The target was the bacterial small ribosomal subunit protein bS20.

Target sequence: MDRHAQQFKRERQDKKRRERNIAAMSKLRSAVKNVLASSKQDEAEKLYKDAVSIIDKAAGKGLIKKNTAARRKSRITRHLNSLA

Starting nanobody, numbered sequentially rather than by an antibody scheme: QVQLVESGGGSVQAGGSLRLSCAASGNTSSLRVMGWFRQGPGKEREGVASIFTSSGITYYTDSVKGRFTISQDNAKNTIYLQMNSLKPEDTAMYFCAGISRYVTGGGDEGDYDYWGRGTQVTVSS

The predicted pose of the binder on its target:
């Protein structure tokens, strides 16, 4: 495999990784937004469980730092308490 | 203002099952989260399972997933812990606990305001 073919393969792999990371961050932001937009307690609880799972998975992959994950979870937890 | 009373503990051989109950009384409508904790010999007390009382959404510690099920009967103000495929390491005093606010995940021991006296579960090999 020549140097040009290896460079093209790396560039294609890098693009795919960036696209996956962008999609994962968009999913995380949407999950947090959905909790914060909810006003009914039962709905908010279900959205909260989903959002916590997404946040924890992102932290486990290194997509976000553990401190960032904790702050996001604290924010949505405060929202649930405001509905009660 | 909330009282919690556990029952259903006992001795069982490894592989067996037990069902714990926790009856809540007093100002039970204020509760947002209820759960089970356990403390084994020489160990710190740890969370086992919790449930959001409004929606019934549940959380479990990894070591009990697939074996234990938390559930509730709101008409009786009671939660349950169905424990299947019991192992000797499940031997512990099991405590029912409750809180009147939401916490991240199922919450840590320090988050819980109300506690029962505990019920002993012993699993022999």
């Amino acid at each position: 495999m020549d140097r040009h073919a290896q460079q093209f393969k790396r560039e294609r792999q890098d693009k795919k990784r960036r696209e996956r990371n962008i999609a994962a961050m968009s999913k995380l932001r949407s999950a947090v937004k959905n909790v914060l937009a909810s006003s009914k307690q039962d709905e908010a609880e279900k959205l909260y469980k989903d959002a916590v799972s997404i946040i924890d998975k992102a932290a486990g992959k290194g997509l976000i730092k553990k401190n960032t994950a904790a702050r996001r979870k604290s924010r949505i937890t405060r929202h649930l308490n405001s509905l009660a | 203002q909330v009282q919690l009373v556990e029952s259903g503990g006992g001795s069982v051989q490894a592989g067996g099952s037990l069902r714990l109950s926790c009856a809540a009384s007093g100002n039970t409508s204020s509760l947002r989260v209820m759960g089970w904790f356990r403390q084994g010999p020489g160990k710190e007390r740890e969370g086992v399972a919790s449930i959001f009382t409004s929606s019934g959404i549940t959380y479990y510690t990894d070591s009990v997933k697939g074996r234990f099920t938390i559930s509730q009967d709101n008409a009786k103000n009671t939660i349950y812990l169905q424990m299947n495929s019991l192992k000797p390491e499940d031997t512990a005093m099991y405590f029912c606990a409750g809180i009147s606010r939401y916490v991240t995940g199922g919450g840590d021991e320090g988050d819980y305001d109300y506690w029962g006296r505990g019920t002993q579960v012993t699993v022999s090999s």

Structures and outcomes alike came from computational prediction; nothing was measured in a lab.

When I57→V + T104→H was made in the binder, predicted binding went up. In CDR2, the smaller V57 kept isoleucine's contacts with target K46 and K49 and added target E45. In CDR3, H104 still lay against target K73 but lacked threonine's hydrogen bond to target T77. Elsewhere, binder R32 reached target A84, and binder S55 reached target K46. Neither mutation could be credited alone, and the double mutant became the incumbent.

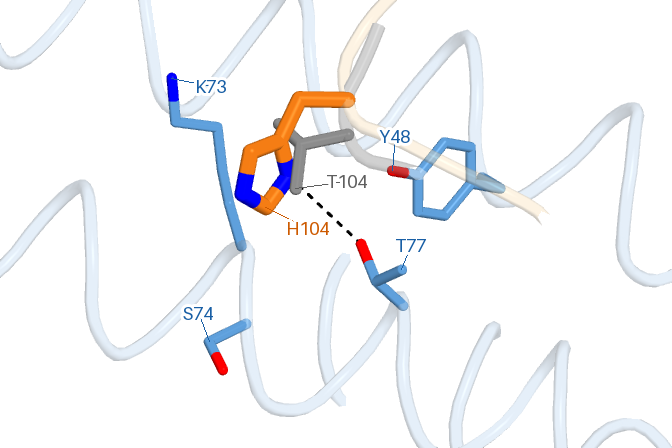
T104→H, with the old side chain in gray, the new one in orange, and target Y48, K73, S74 and T77 in blue. Only one of the repeated predictions is pictured each time, with dashes for its possible hydrogen bonds; the description keeps to bonds found in a majority of the models.

Introducing F52→Y + S55→Y brought a large decline in predicted binding. In the incumbent's CDR2, F52 rested against target E45 and Y48, while S55 hydrogen-bonded to E45 through both side chain and backbone. The mutant could not be placed reliably on the target. Extra bulk around E45 may have been hard to accommodate, but either tyrosine could have been responsible. Both were dropped.

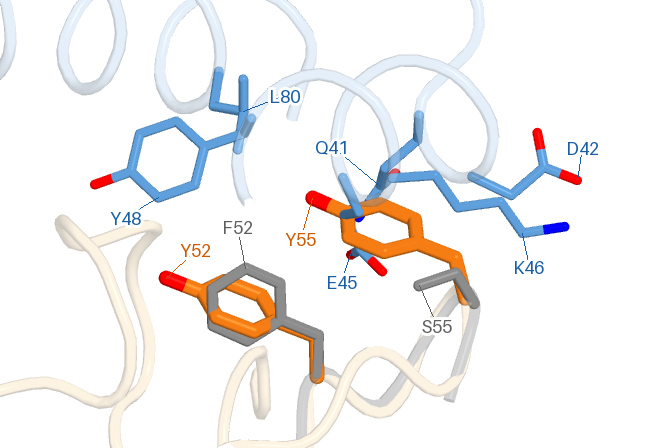
F52→Y + S55→Y laid onto the earlier pose, with target Q41, D42, E45, K46 and Y48.

Introduced into CDR2, S54→Q gave an improved predicted affinity. Serine had touched only target Q41. The longer glutamine also lay along target D42 and E45 and made a backbone hydrogen bond to E45. This broader polar contact apparently outweighed two losses: binder R32 left target A84, and binder Y102 lost its hydrogen bond to target Q41. Q54 was carried forward.

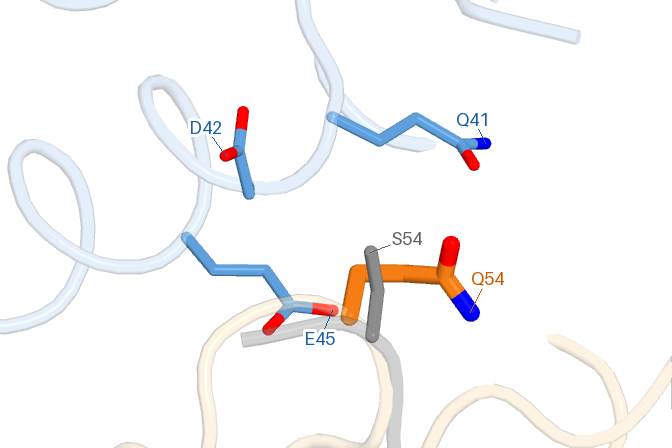
S54→Q beside target Q41, D42 and E45.

With F52→R in the binder, predicted binding went down sharply. Arginine might have seemed a natural partner for the acidic target E45, but phenylalanine had contacted both that residue and target Y48, and without it no dependable binding geometry emerged. The site probably needed a hydrophobic ring more than a complementary charge. The incumbent kept F52.

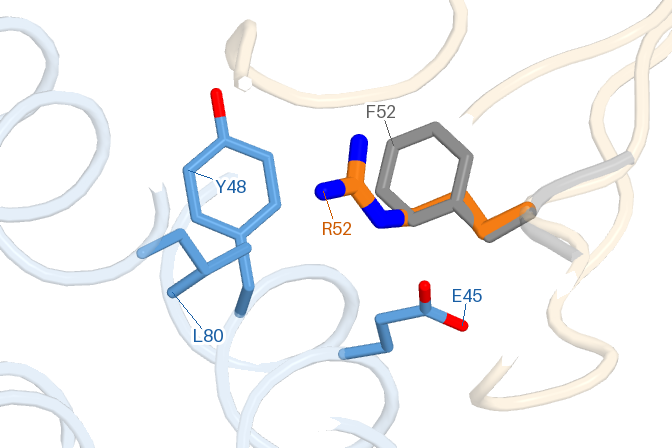
F52→R overlaid on the earlier pose, with target E45, Y48 and L80.

Introducing Y59→D + Y102→N produced a steep decline in modelled binding. Binder Y59, in CDR2, had leaned on target K49. Binder Y102, in CDR3, had spanned target E45, L80 and N81, with a hydrogen bond to E45 and a backbone one to N81. Short polar side chains presumably could not cover the same surface, though the mutant's placement was too uncertain to show which loss mattered. Neither mutation was kept.

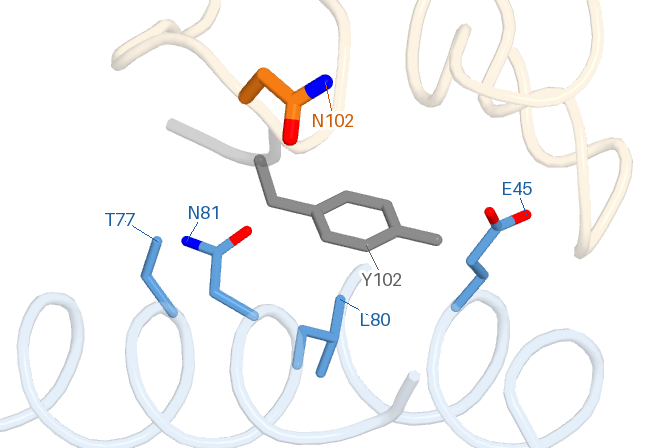
Y102→N from the double mutant, laid onto the earlier pose with target E45, T77, L80 and N81.

Placed in CDR2, S55→V left the predicted affinity severely compromised. Serine had nestled among target D42, E45 and K46. Valine, which has no hydroxyl, still touched E45 but lost the hydrogen bonds to it and made a backbone bond to target K49 instead. Binder F52 also came off E45, and binder Q54 off target Q41 and D42. A new salt bridge from binder R32 to E45 and a contact between binder H104 and target T77 did not compensate. S55 seemed to hold the loop in register, and it stayed.

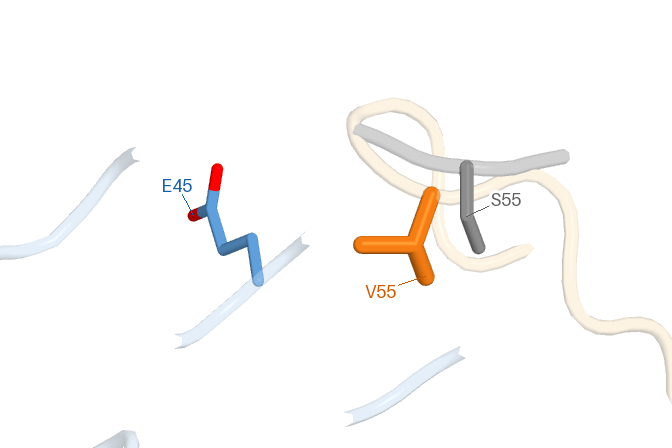
S55→V near target E45, with the old binder laid onto the new pose.

When G105→K + D113→A was made in CDR3, predicted binding rose. Glycine had offered a backbone hydrogen bond to target Y48, whereas lysine laid its aliphatic stem against target V52 and formed a salt bridge with target D56. Binder V103 lost its own backbone bond to Y48. Binder position 113 had no lasting target contact before or after. The lysine was the more visible explanation, but the mutations were not tested separately, and both entered the incumbent.

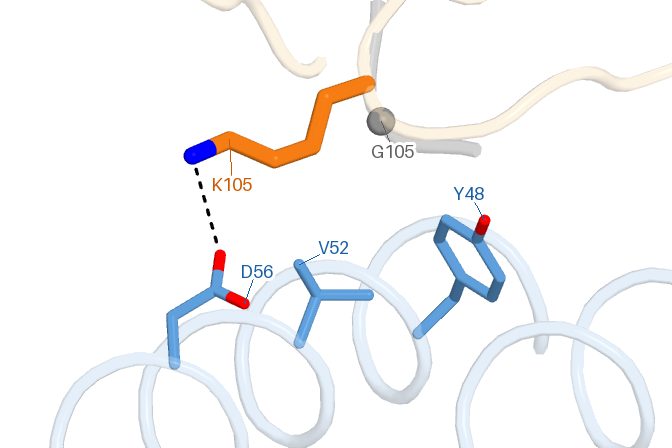
G105→K with target Y48, V52 and D56.

Introducing G56→R led to a large decline in predicted binding. This CDR2 glycine had only grazed target E45, and arginine found no stable partner, so the contacts did not explain the result. Glycine permits backbone angles that other residues resist, and the loop may have needed that freedom. The mutant was set aside.

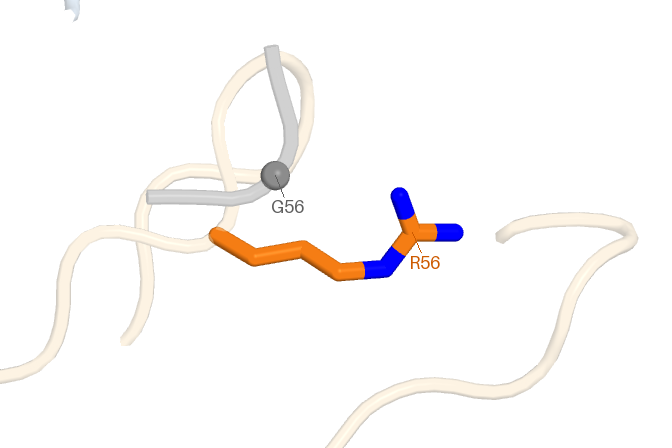
G56→R, with no target residue close enough to be drawn.

Introduced together, F52→S + K105→L gave a badly compromised predicted affinity. Serine removed the CDR2 ring that had met target E45 and Y48. Leucine in CDR3 could in principle still have contacted target V52, but had no charge to pair with target D56. No trustworthy complex was obtained, and the damage could not be divided between the mutations. The incumbent stood.

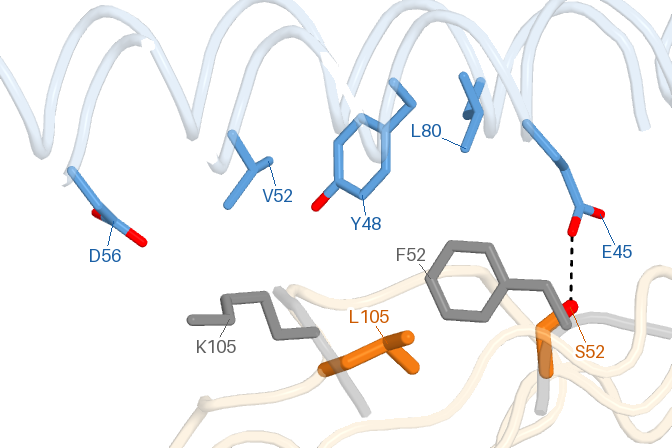
F52→S + K105→L with target E45, Y48, V52, D56 and L80.

With H104→W in CDR3, predicted binding went down. In this incumbent, histidine touched target K73 and S74 and hydrogen-bonded to target T77. Tryptophan kept K73 and S74 and added packing and a backbone hydrogen bond with target Y48, but lost the bond to T77. Binder R32 and Y102 regained target A84 and Q41, respectively, while binder Q54 lost its backbone bond to target E45. The larger ring may have shifted the binder at the expense of more useful polar contacts. H104 was retained.

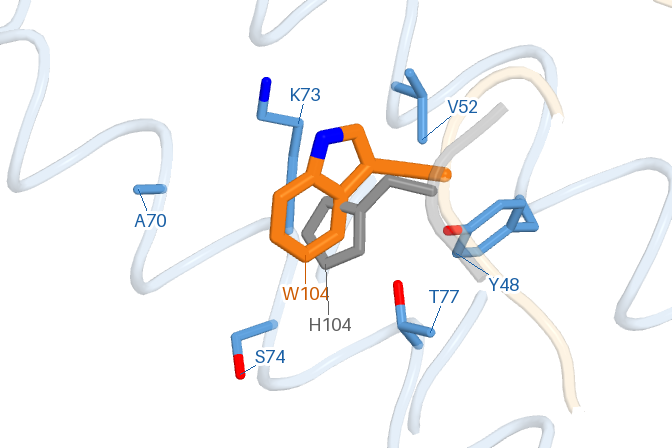
H104→W among target Y48, V52, K73, S74 and T77.

Introducing T53→S brought essentially no shift in predicted binding. Both residues merely brushed target E45 from CDR2, suggesting that threonine's methyl group contributed little. The incumbent kept T53.

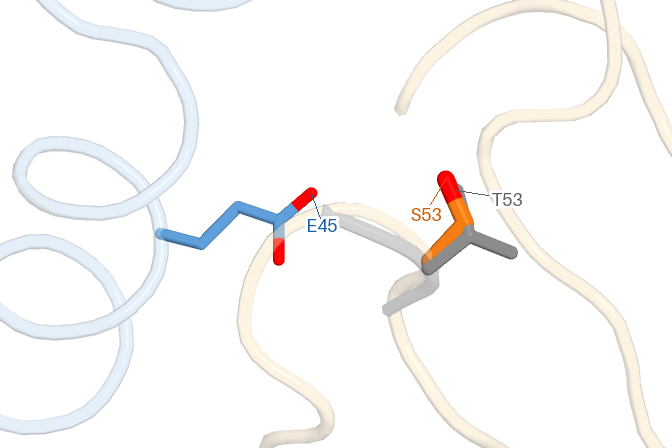
T53→S beside target E45.

Built into the binder, V57→P + K105→S gave a much weaker predicted affinity. V57 had sat against target E45, K46 and K49, and proline may have distorted that stretch of CDR2. Serine had neither lysine's reach across target V52 nor its charge for target D56. With no well-defined binding mode for the mutant, either explanation remained possible. Both mutations were discarded.

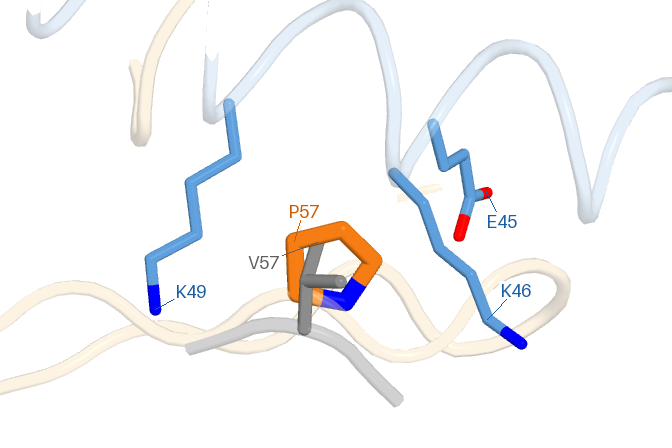
V57→P laid onto the earlier pose, with target E45, K46 and K49.

When Y59→Q + H104→F was made, modelled binding fell steeply. In CDR2, glutamine scarcely reached target K49, where tyrosine had rested. In CDR3, phenylalanine preserved the contacts with target K73 and S74 but had no ring nitrogen to hydrogen-bond with target T77. Each mutation gave something up, so neither could be blamed alone. The incumbent was unchanged.

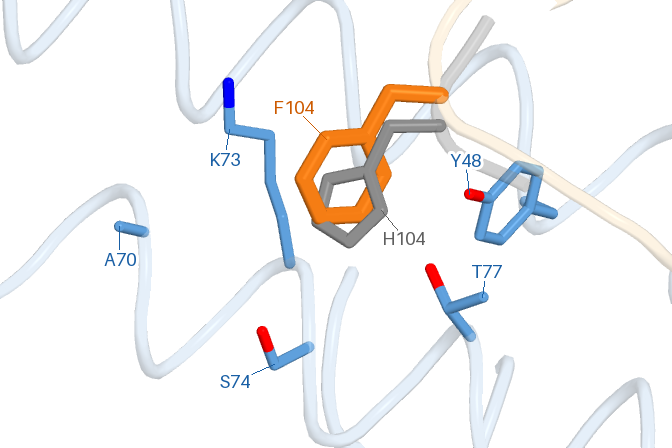
H104→F with target Y48, A70, K73, S74 and T77.

Introducing Y59→E resulted in a large decline in predicted binding. Glutamate offered a charge complementary to target K49, yet the mutant found no convincing position on the target. Lysine has a long hydrocarbon stem as well as a charged tip, and the tyrosine ring probably served as a surface for that stem. Y59 stayed.

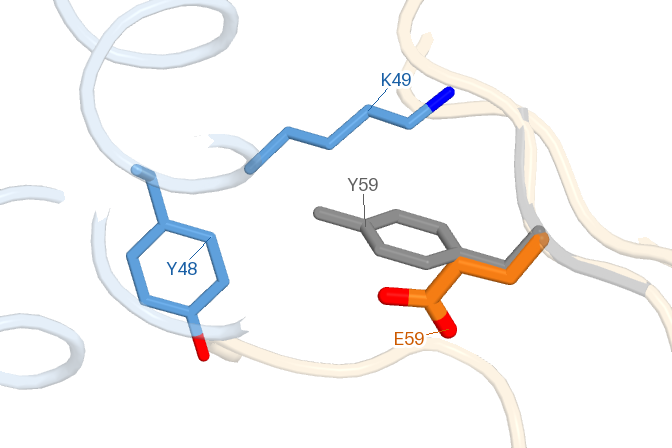
Y59→E overlaid on the earlier pose, with target Y48 and K49.

Introduced into CDR3, G107→L improved the predicted affinity. Neither residue made a persistent target contact, and the only new interaction was a hydrogen bond from binder R32, in CDR1, to target Q41. Local contacts therefore did not explain the gain, although replacing a flexible glycine may have steadied the loop. L107 joined the incumbent.

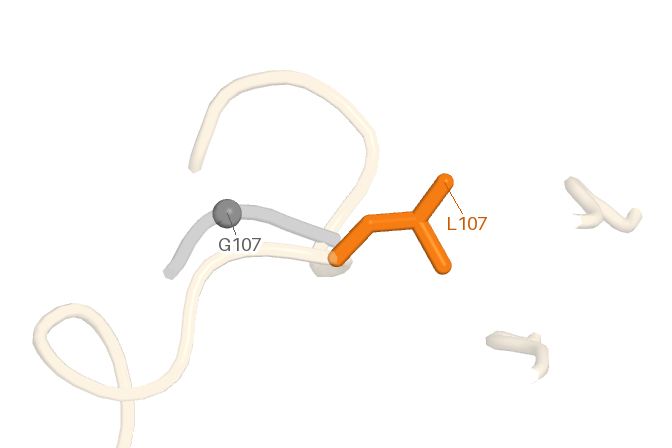
G107→L, with the old binder laid onto the new pose and no target residue near enough to be drawn.

With Y102→F in CDR3, predicted binding dropped sharply. Phenylalanine still touched target E45 and L80, kept the backbone bond to target N81, and added target Y48 and T77, while binder H104 gained a hydrogen bond to Y48. Without the hydroxyl, however, the hydrogen bond to E45 vanished. Binder Q54 also lost target D42 and its backbone bond to E45, and binder R32 lost target Q41. The hydroxyl appeared to support a wider polar network, and Y102 was kept.

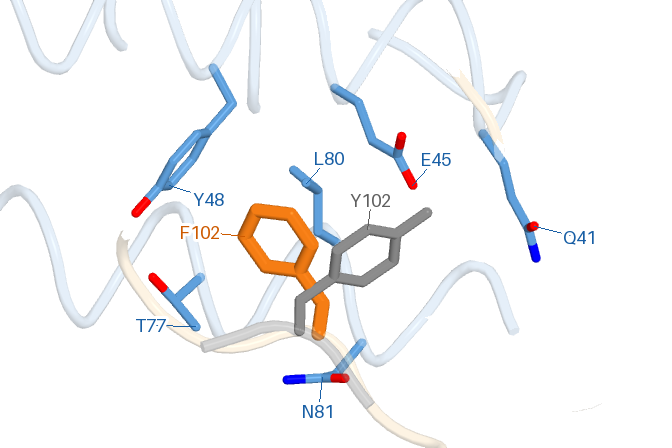
Y102→F with target Q41, E45, Y48, T77, L80 and N81.

Introducing V57→S + Y59→Q into CDR2 caused a large decline in predicted binding. Serine only skimmed target K46 and K49, where valine had fitted against both and against target E45. This time Q59 did maintain contact with K49. Binder R32 lost its bond to target Q41, and binder Q54 left target D42. Reduced nonpolar surface against the lysine stems was a plausible cause, to which both mutations could have contributed. Neither was adopted.

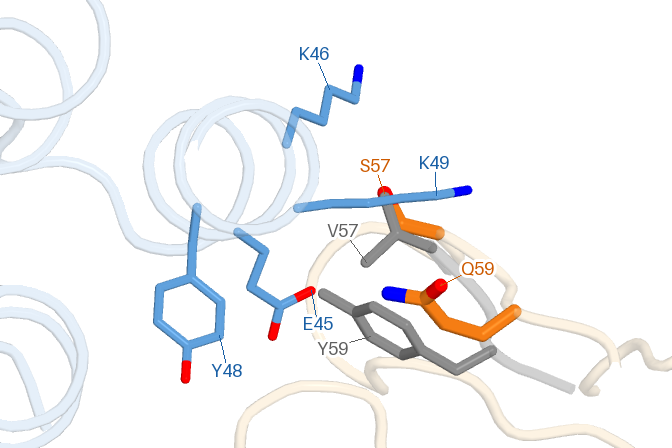
V57→S + Y59→Q with target E45, K46, Y48 and K49.

Introduced on its own, Y102→N gave a severely compromised predicted affinity, and the complex could not be modelled with confidence. Asparagine can form hydrogen bonds, but was probably too short to bridge from target E45 to target L80 and N81 as tyrosine had. Together with the phenylalanine mutant, this suggested that the position needed both ring and hydroxyl. The incumbent retained Y102.

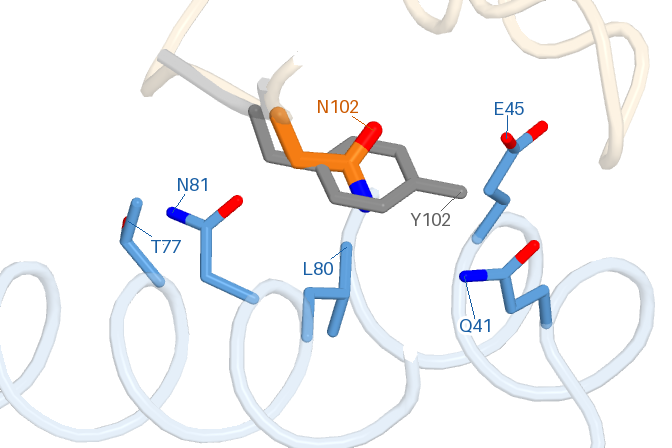
Y102→N laid onto the earlier pose, with target Q41, E45, T77, L80 and N81.

The best design overall carried S54→Q + I57→V + T104→H + G105→K + G107→L + D113→A. It was predicted to bind far better than the starting nanobody, with a confidently modelled interface.

Final sequence: QVQLVESGGGSVQAGGSLRLSCAASGNTSSLRVMGWFRQGPGKEREGVASIFTQSGVTYYTDSVKGRFTISQDNAKNTIYLQMNSLKPEDTAMYFCAGISRYVHKGLDEGDYAYWGRGTQVTVSS

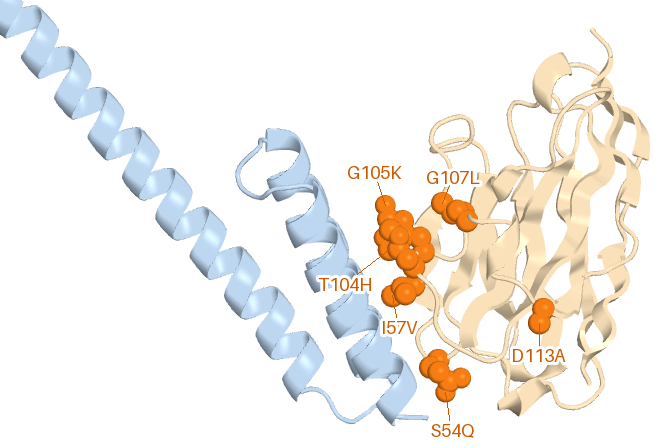
The whole final complex, with the target in pale blue, the binder in pale orange, and side chains that differ from the start as orange spheres.

The predictions favored a binder that surrounded the helical target residue E45 with hydrogen bonds, from a small hydroxyl-bearing S55, from Q54 through a backbone bond, and from Y102, whose ring also reached target L80 and N81. Around that polar center they favored nonpolar surfaces: binder F52 against target E45 and Y48, binder V57 against target K46 and K49, and binder Y59 against K49. In CDR3, the preferred design had a moderately sized polar ring, H104, by target K73, and a long positive side chain, K105, across target V52 to D56, although these two, like V57, arrived in double mutants. Away from close contact, glycine was preferred to arginine at binder position 56, and leucine to glycine at 107.

The predictions disfavored removing the hydroxyl of binder S55 or Y102, enlarging H104 to tryptophan, and trading the rings of F52 or Y59 for charged side chains, even where an opposite charge lay nearby on the target. Added packing was not favored when it came at the cost of the hydrogen bonds to target E45.